Designing a minibinder for an anaerobic sulfatase-maturating enzyme

The target is a bacterial anaerobic sulfatase-maturating enzyme, or possibly one domain of it. Its binding site is largely helical, with exposed hydrophobic side chains bordered by arginines, and takes in nearby loops and the end of the chain.

Target sequence: MTGCPANLPLTHAPGQQHDTPFQAVVVEAHHCHQPQAFYAQLRQQGLTAIHFIPQLAAGDAALWGEFLCAVFHRWVREDIGRINILLFSETLSAWCGETLTQPGAPAANSACYGCPWLRLCRCGEQEDPLCAGYRQFYDFSGPYMRVMRDLRRQQRPPEALMPLLR

The binder has 73 residues and meets the site with two helices and the loop between them.

Starting binder sequence: MKEFIEAIEDLIKETLLMILILKLNIKAVENGYDGAPDPDPNPLASTIALFADIFKKEKRNVIEAYKKAKRGE

Folding the sequences together gives this model.
């Protein structure tokens, strides 16, 4: 998606309508070492729509995965429906079958061949140096996303998950 | 004692919601989802594991409410 906060169009996630444009938030390695403090700072600023943009070296995929999982852990307990994090809303839309883009079959010798998360992944068949971090996030968030998908299919808000987790 | 009764009522309401969600998960497994990815080879087991953790937390909340009621808090 876009990486520039001020000059690029911000995209609402498929199936989720949102009047507030996403604020681009750059995430560096030092933020990934204190993810709860960083996320708490963003919450205190009153941000309600966040697009995390990783500026991490290729060797930092595990830090990225840990950052995403830590933010998601708090978000799913406190912030569903209150803060729209683009990656999380796009992931839920993919779980609901609302993603318009279908990836093609990857080449047999690519890192994407046989990846169980290919249909959730926004990059499609393009390798990302942080891919291991995204896979960690998809694996960690999967049970929660499944419950939110099931709630939406019954015309219930995904926020109904939060009281169960507190 | 009021807080203890409320904790039990919350446990019941949350258990009924978890049962509803499990029934939905079973129905989705039996009927399939159009376009919906679920790469988990055992999605029902994953949902049950999550709900077991939730139920453990709710049991602790009930026990804590009972302890507060005994202390007069």
């Amino acid at each position: 998606m876009t990486g520039c906060p001020a000059n690029l169009p911000l995209t609402h996630a498929p199936g989720q309508q949102h009047d507030t444009p996403f604020q681009a938030v750059v995430v560096e390695a030092h933020h990934c070492h204190q993810p709860q403090a960083f996320y708490a700072q963003l919450r205190q600023q009153g941000l309600t729509a966040i697009h995390f943009i990783p500026q991490l070296a290729a060797g930092d995929a595990a830090l990225w995965g840990e950052f995403l999982c830590a933010v998601f852990h708090r978000w799913v307990r406190e912030d569903i429906g209150r803060i729209n994090i683009l990656l999380f809303s796009e992931t839920l839309s993919a779980w609901c079958g609302e993603t318009l883009t279908q990836p093609g079959a990857p080449a047999a010798n690519s890192a994407c061949y046989g990846c169980p998360w290919l249909r959730l992944c926004r990059c499609g068949e393009q390798e990302d140096p942080l891919c291991a971090g995204y896979r960690q996030f998809y694996d960690f968030s999967g049970p929660y996303m499944r419950v939110m998908r099931d709630l939406r299919r019954q015309q219930r808000p995904p926020e109904a998950l939060m009281p169960l987790l507190r | 004692m009021k807080e203890f009764i409320e904790a039990i009522e919350d446990l019941i309401k949350e258990t009924l919601l978890m049962i509803l969600i499990l029934k939905l998960n079973i129905k989705a497994v039996e009927n399939g989802y159009d376009g919906a990815p679920d790469p988990d080879p055992n999605p029902l087991a994953s949902t049950i594991a999550l709900f077991a953790d939730i139920f453990k937390k709710e049991k602790r909340n009930v026990i804590e409410a009972y302890k507060k009621a005994k202390r007069g808090e």

All the structures and changes in binding described here come from computation, and none from measurement. Each round compares a variant with the reference, meaning the best design so far, beginning with the starting sequence. Mutations are always in the binder, and every residue numbered above 73 belongs to the target.

1. Would Glu58Lys, at a second-helix position that only grazes the target's Pro163, Leu164 and Arg166, help or hurt the interaction? It is predicted to help, and the variant becomes the reference. Lys58 hydrogen-bonds to the backbone of Pro163 and Arg166 and rests against Leu164. Elsewhere, the binder's Asn25 gains a hydrogen bond to Asp150, while its Ile21 loses contact with Val147. An amine can donate hydrogen bonds to backbone oxygens, as a carboxylate cannot, which probably makes lysine the better partner for the end of the target chain.

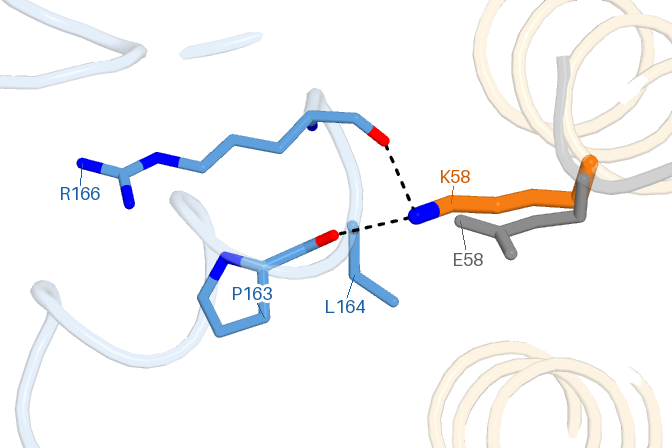
Glu58Lys, with the old side chain in gray, the new one in orange, and target residues Pro163, Leu164 and Arg166 in blue. In every panel, a dashed line is a polar contact in that particular model; the text follows the consensus of the predictions, so the two can differ.

2. Next door, the binder's Lys57 lies against the target's Arg166. True or false: Lys57Asn strengthens predicted binding? False; it is essentially unchanged, and the reference keeps lysine. Asn57 makes no lasting contact with the target, which suggests that the lysine's contact contributes little.

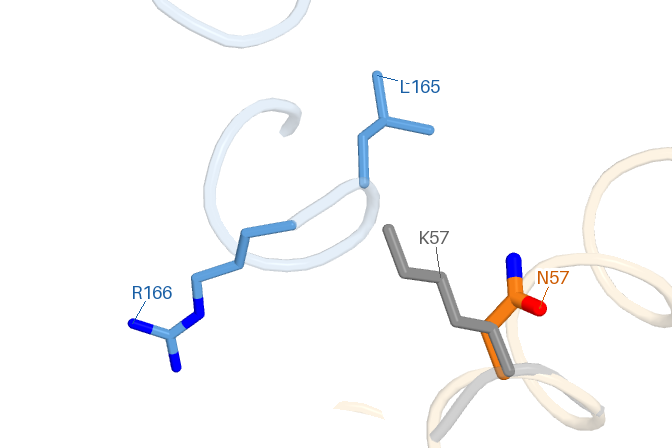
Lys57Asn beside target residues Leu165 and Arg166.

3. Leu20, in the binder's first helix, just brushes the target's Arg156. Could you say whether Leu20Gln is a favourable change? It is neutral in the prediction, so leucine stays. Gln20 makes only glancing contact with Gln154 and Arg156. The position seems to lie at the rim of the interface, where a polar side chain serves as well as a hydrophobic one.

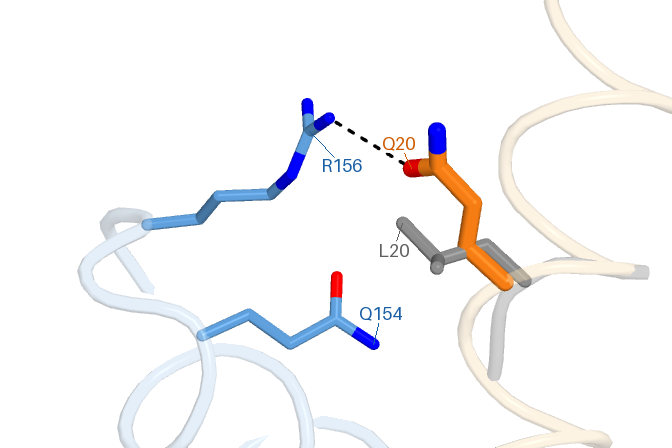
Leu20Gln with target residues Gln154 and Arg156.

4. Asn25, also in the first helix, hydrogen-bonds to the target's Asp150. Would Asn25Ala help or hurt? Neither, really: computed binding is about the same, and the reference stands. Alanine has no side-chain donor and finds no steady partner on the target. The lost bond may be worth little because water competes for the same polar groups.

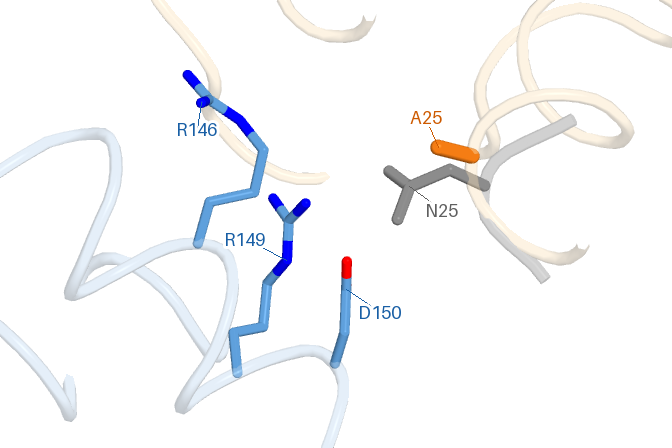
Asn25Ala with target residues Arg146, Arg149 and Asp150.

5. True or false: Asn25Gln, which lengthens that same partner of the target's Asp150 by one carbon, strengthens predicted binding? True, it improves, and the mutation is carried forward. Gln25 keeps the hydrogen bond and also leans on the target's Arg146, while the binder's Ile21 comes into contact with Asp150. The longer side chain may fit the gap more comfortably, so the gain need not come from the hydrogen bond itself.

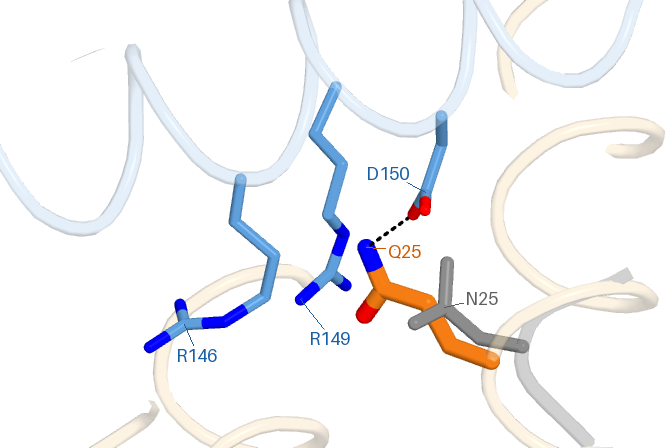
Asn25Gln with target residues Arg146, Arg149 and Asp150.

6. In the binder's loop, Asp38 touches the target's Trp95 and forms a salt bridge with Arg146. Is Asp38Asn a favourable change? Yes, the prediction is favourable, and this variant becomes the reference. Asn38 now lies against the target's Pro116 and Trp117. The binder's Asp34 switches its salt bridge from Arg153 to Arg146 and gains backbone hydrogen bonds to Arg149 and Arg153. Meanwhile its Asp40 loses a salt bridge to Arg146, and its Pro37 leaves Arg119. Removing one charge appears to let the loop settle into a better arrangement overall.

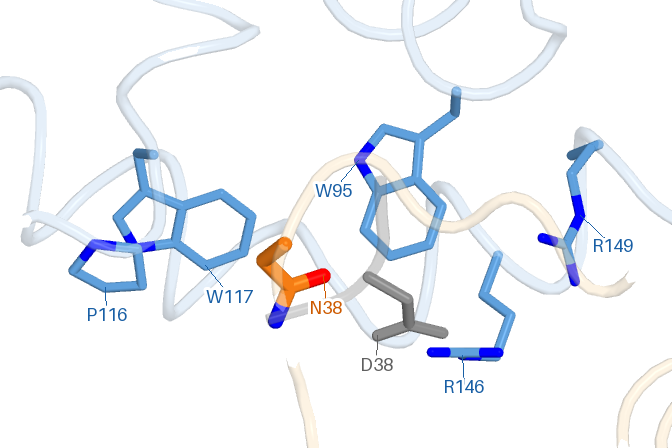
Asp38Asn among target residues Trp95, Pro116, Trp117, Arg146 and Arg149.

7. The binder's Leu20 still only skims the target's Arg156. Would Leu20Tyr help or hurt? Neither, according to the prediction, and the reference is unchanged. Tyr20 rests on the target's Gln154 and hydrogen-bonds to it, but the binder's Leu17 loses contact with Leu151 and Arg156, and its Ile21 with Leu151. The gains and losses plausibly cancel.

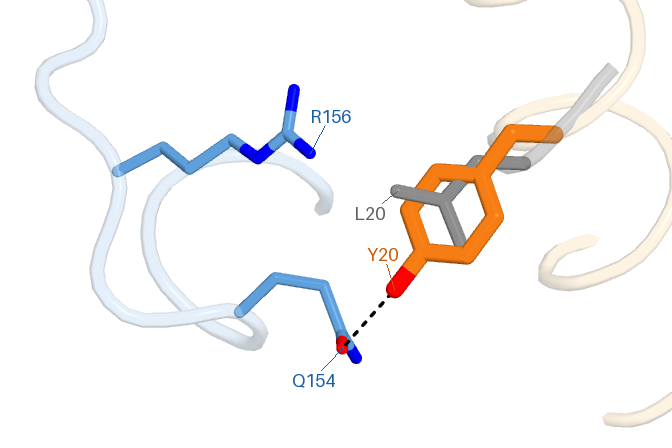
Leu20Tyr beside target residues Gln154 and Arg156.

8. Ile21, in the first helix, sits against the target's Leu151. True or false: Ile21Val strengthens predicted binding? False; it stays much the same, and isoleucine is retained. Val21 contacts the target's Val147 instead, the binder's Leu20 settles against Arg156, and its Asp40 regains the salt bridge to Arg146. Either branched hydrophobic side chain seems to suit this nonpolar patch.

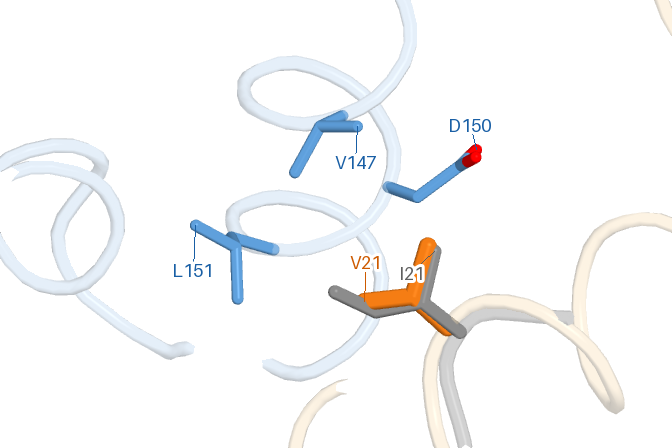
Ile21Val with target residues Val147, Asp150 and Leu151.

9. Ala36, in the binder's loop, rests on the target's Trp95. Could you say whether Ala36Met is favourable? No, it is predicted to be unfavourable, and alanine stays. Met36 reaches both Trp95 and Leu120, but the binder's Pro37 trades Trp95 for Arg119, and its Asn38 loses Trp117. The larger side chain probably makes its own contacts by displacing its neighbours.

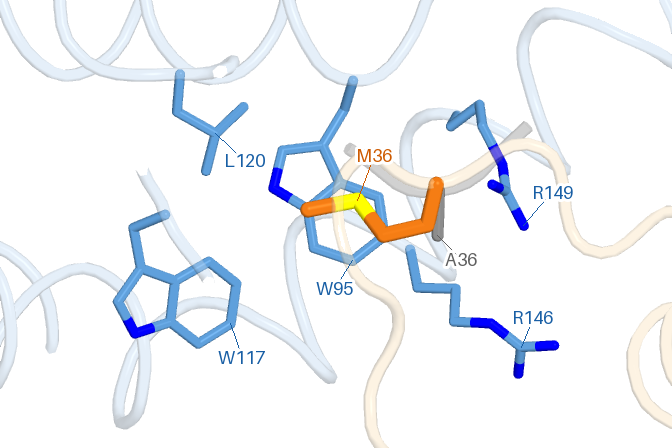
Ala36Met among target residues Trp95, Trp117, Leu120, Arg146 and Arg149.

10. Would Ile21Tyr, which replaces the first-helix side chain touching the target's Leu151, help or hurt? It is predicted to hurt greatly, and the reference keeps isoleucine. The variant cannot be placed on the target with confidence, so its contacts are unknown. A reasonable guess is that a bulky ring with a polar tip does not fit a space that accepts isoleucine or valine.

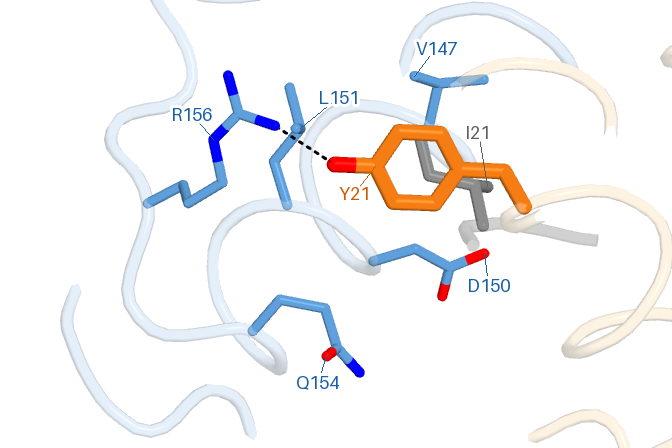
Ile21Tyr with target residues Val147, Asp150, Leu151, Gln154 and Arg156.

11. Tyr33, in the binder's loop, has only slight contact with the target's Arg153. True or false: Tyr33Asp strengthens predicted binding? False; there is essentially no change, and tyrosine stays. Asp33 is just as loosely associated with Arg153, although the binder's Asp40 recovers its salt bridge to Arg146. An opposite charge apparently offers little unless it is placed to pair with the arginine.

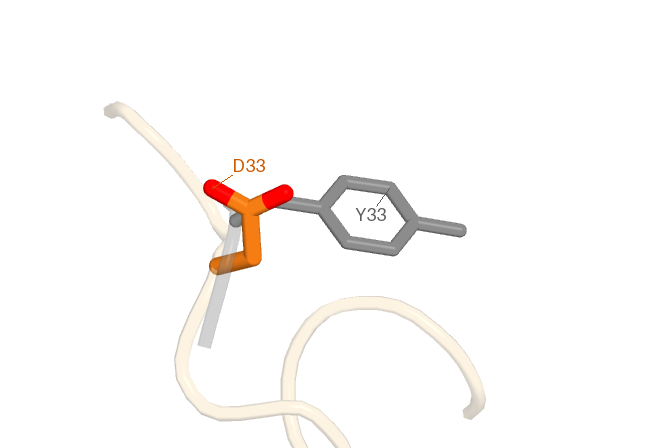
Tyr33Asp, with no target residue near enough to be drawn.

12. Is Ala36Gly, which removes the loop methyl group resting on the target's Trp95, a favourable change? No, computed binding gets weaker, and the mutation is dropped. Gly36 only grazes Trp95, Arg119 and Arg149. The binder's Asp34 loses its backbone hydrogen bond to Arg153, though its Asp40 pairs with Arg146. Glycine probably gives up useful packing and loosens the loop. Taken with the methionine result, this suggests that alanine is about the size the space allows.

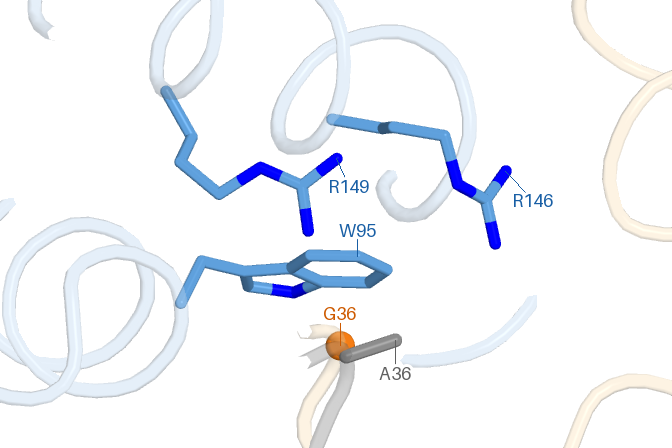
Ala36Gly with target residues Trp95, Arg146 and Arg149.

13. The binder's Gln25 lies against the target's Arg146 and Asp150 and hydrogen-bonds to the latter. Would Gln25Val help or hurt? Neither, really, in the prediction, so glutamine remains. Val25 hardly reaches either residue. The binder's Gly35 and Ala36 gain backbone hydrogen bonds to Arg119, which Pro37 also touches, while the links from Asp34 to Arg153, Asn38 to Pro116 and Ser46 to Pro143 disappear. The shifted loop may compensate for the loss of glutamine's contacts.

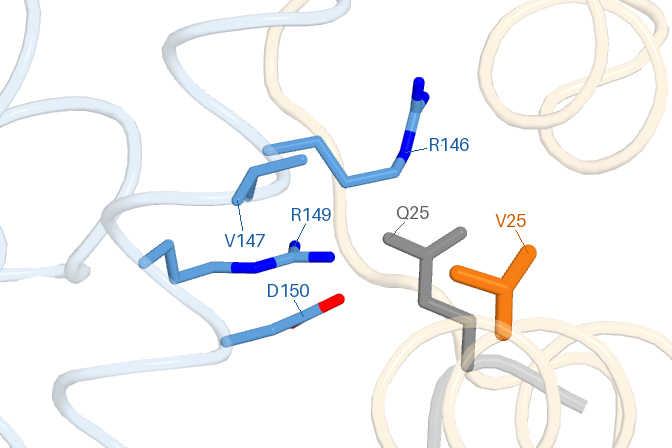
Gln25Val with target residues Arg146, Val147, Arg149 and Asp150.

14. True or false: Tyr33Glu, at the loop position that brushes the target's Arg153, strengthens predicted binding? False; it is essentially unchanged, as is the reference. Despite having more reach than aspartate, Glu33 also makes only faint contact with Arg153. This side chain seems too peripheral to matter much.

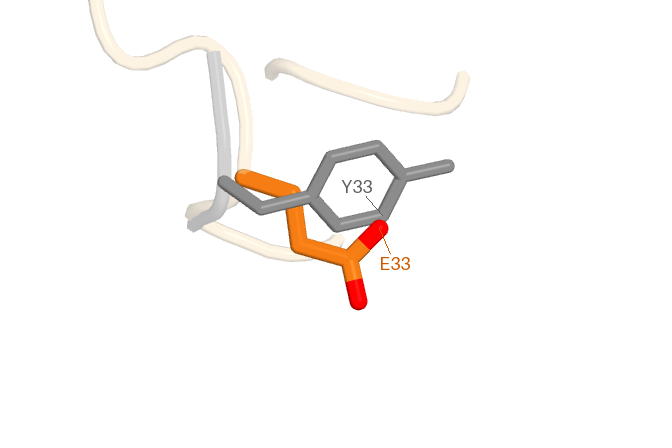
Tyr33Glu, with no target residue close enough to appear.

15. Could you say whether Leu20Phe, at the first-helix position that skims the target's Arg156, is favourable? It is predicted to be neither favourable nor harmful, and is not carried forward. Phe20 lies against the target's Gln154, while the binder's Leu17 and Ile21 lose the same contacts as with tyrosine. An aromatic ring here appears simply to exchange one set of contacts for another.

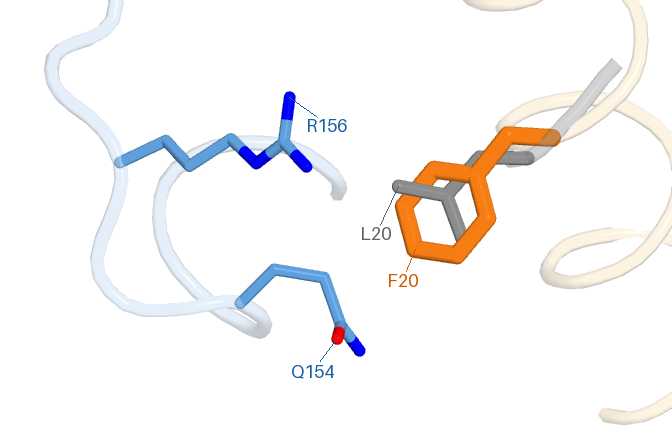
Leu20Phe beside target residues Gln154 and Arg156.

16. Leu50, in the second helix, nestles against the target's Pro143 and Tyr144. Would Leu50Pro help or hurt? It hurts predicted binding badly, and leucine stays. Pro50 still touches both residues and adds Val147. The binder's Asn38 loses Pro116, its Ser46 loses Pro143, and its Asp40 gains the salt bridge to Arg146. These contacts alone do not explain so large a drop. Proline lacks the backbone NH that a helix relies on, so it probably distorts or destabilizes this one.

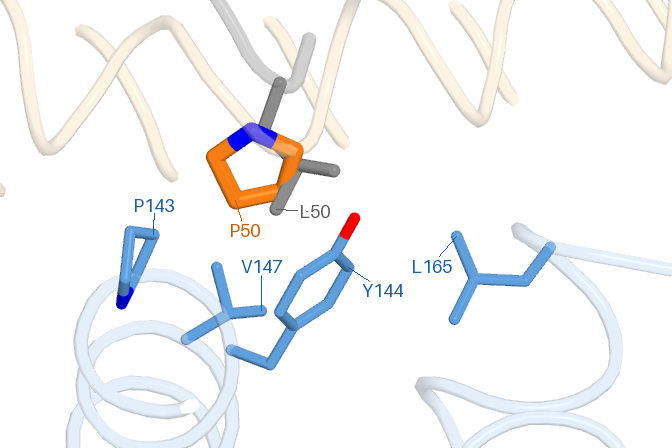
Leu50Pro with target residues Pro143, Tyr144, Val147 and Leu165.

17. Glu14, in the first helix, contacts the target's Leu164, and Ser46, in the second, contacts its Pro143. True or false: Glu14Ser and Ser46Gly together strengthen predicted binding? True, it improves, and both enter the reference. Each smaller residue now only grazes its old partner, and the binder's Pro43 gains a backbone hydrogen bond to Arg146. Trimming the side chains may allow a closer approach, or removing a charge beside Leu164 may help. Neither mutation is tried alone, so the credit belongs to the pair.

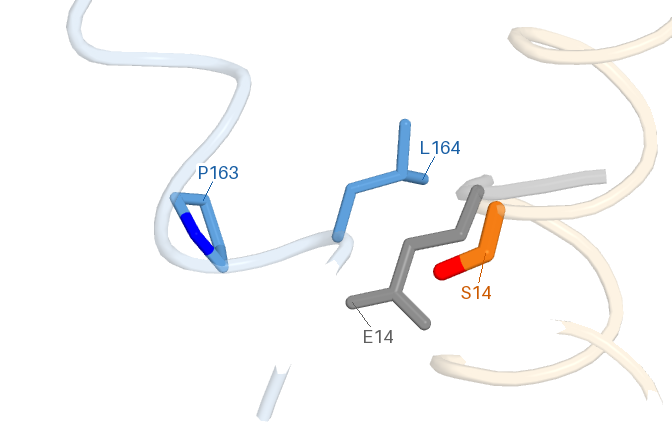
Glu14Ser beside target residues Pro163 and Leu164.

18. The binder's Gln25 still touches the target's Arg146 and hydrogen-bonds to Asp150. Is Gln25Trp a favourable change? No, the prediction is strongly unfavourable, and glutamine is kept. Trp25 touches Arg146 but loses Asp150, and the backbone hydrogen bond from the binder's Pro43 to Arg146 is gone. Alanine and valine give up the Asp150 bond at no clear cost in earlier rounds, so the bulk of the ring is the likelier cause.

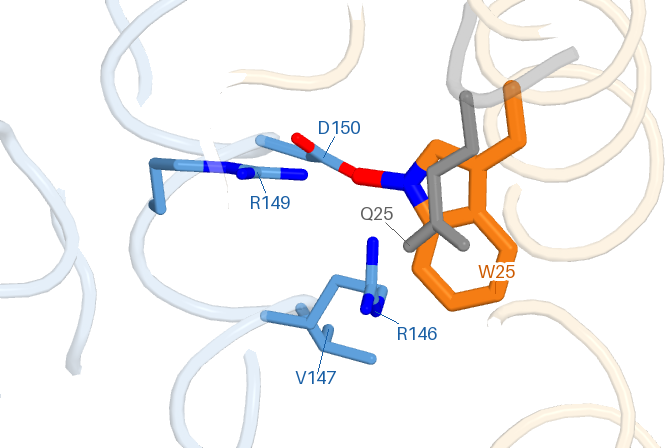
Gln25Trp with target residues Arg146, Val147, Arg149 and Asp150.

The best design in the series is the reference from round 17, which carries Glu14Ser, Asn25Gln, Asp38Asn, Ser46Gly and Glu58Lys. It is predicted to bind far better than the starting design, and its interface is modelled with confidence.

Final binder sequence: MKEFIEAIEDLIKSTLLMILILKLQIKAVENGYDGAPNPDPNPLAGTIALFADIFKKKKRNVIEAYKKAKRGE

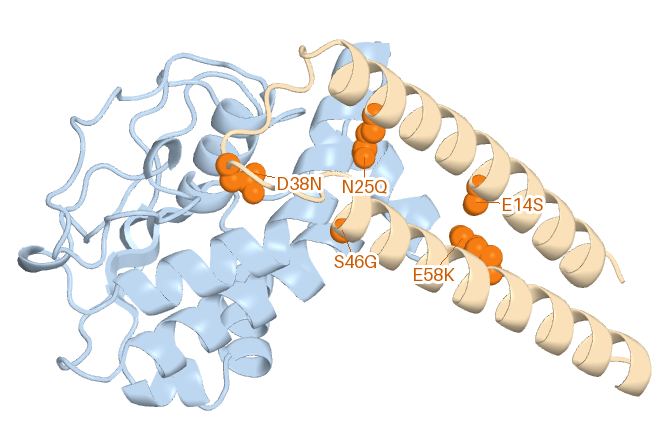
The whole final complex, with the target in pale blue, the binder in pale orange, and the side chains that differ from the start as orange spheres.

Against this target, the predictions favour two intact helices presenting a hydrophobic face. The binder's Leu17, Met18 and Ile54 gather around the target's Leu164, its Ile21 and Phe51 cover Val147, and its Leu50 meets Pro143 and Tyr144. Of these, only positions 21 and 50 are varied, so the case for the others rests on their modelled contacts. Position 21 suits a modest branched side chain, either isoleucine or valine.

Around that face, the predictions favour lysine at binder position 58, donating hydrogen bonds to the end of the target chain, and glutamine at 25, with valine doing about as well. In the loop they favour alanine at 36 against the target's Trp95 and neutral asparagine at 38 against Pro116 and Trp117, leaving the binder's Asp34 to engage the arginines. Serine at 14 and glycine at 46 are favoured as a pair. Positions 20, 33 and 57 are indifferent to the replacements tried.

The changes to avoid, according to the predictions, are a large aromatic ring at 21 or 25, proline at 50, and either lengthening the side chain at 36 to methionine or removing it altogether.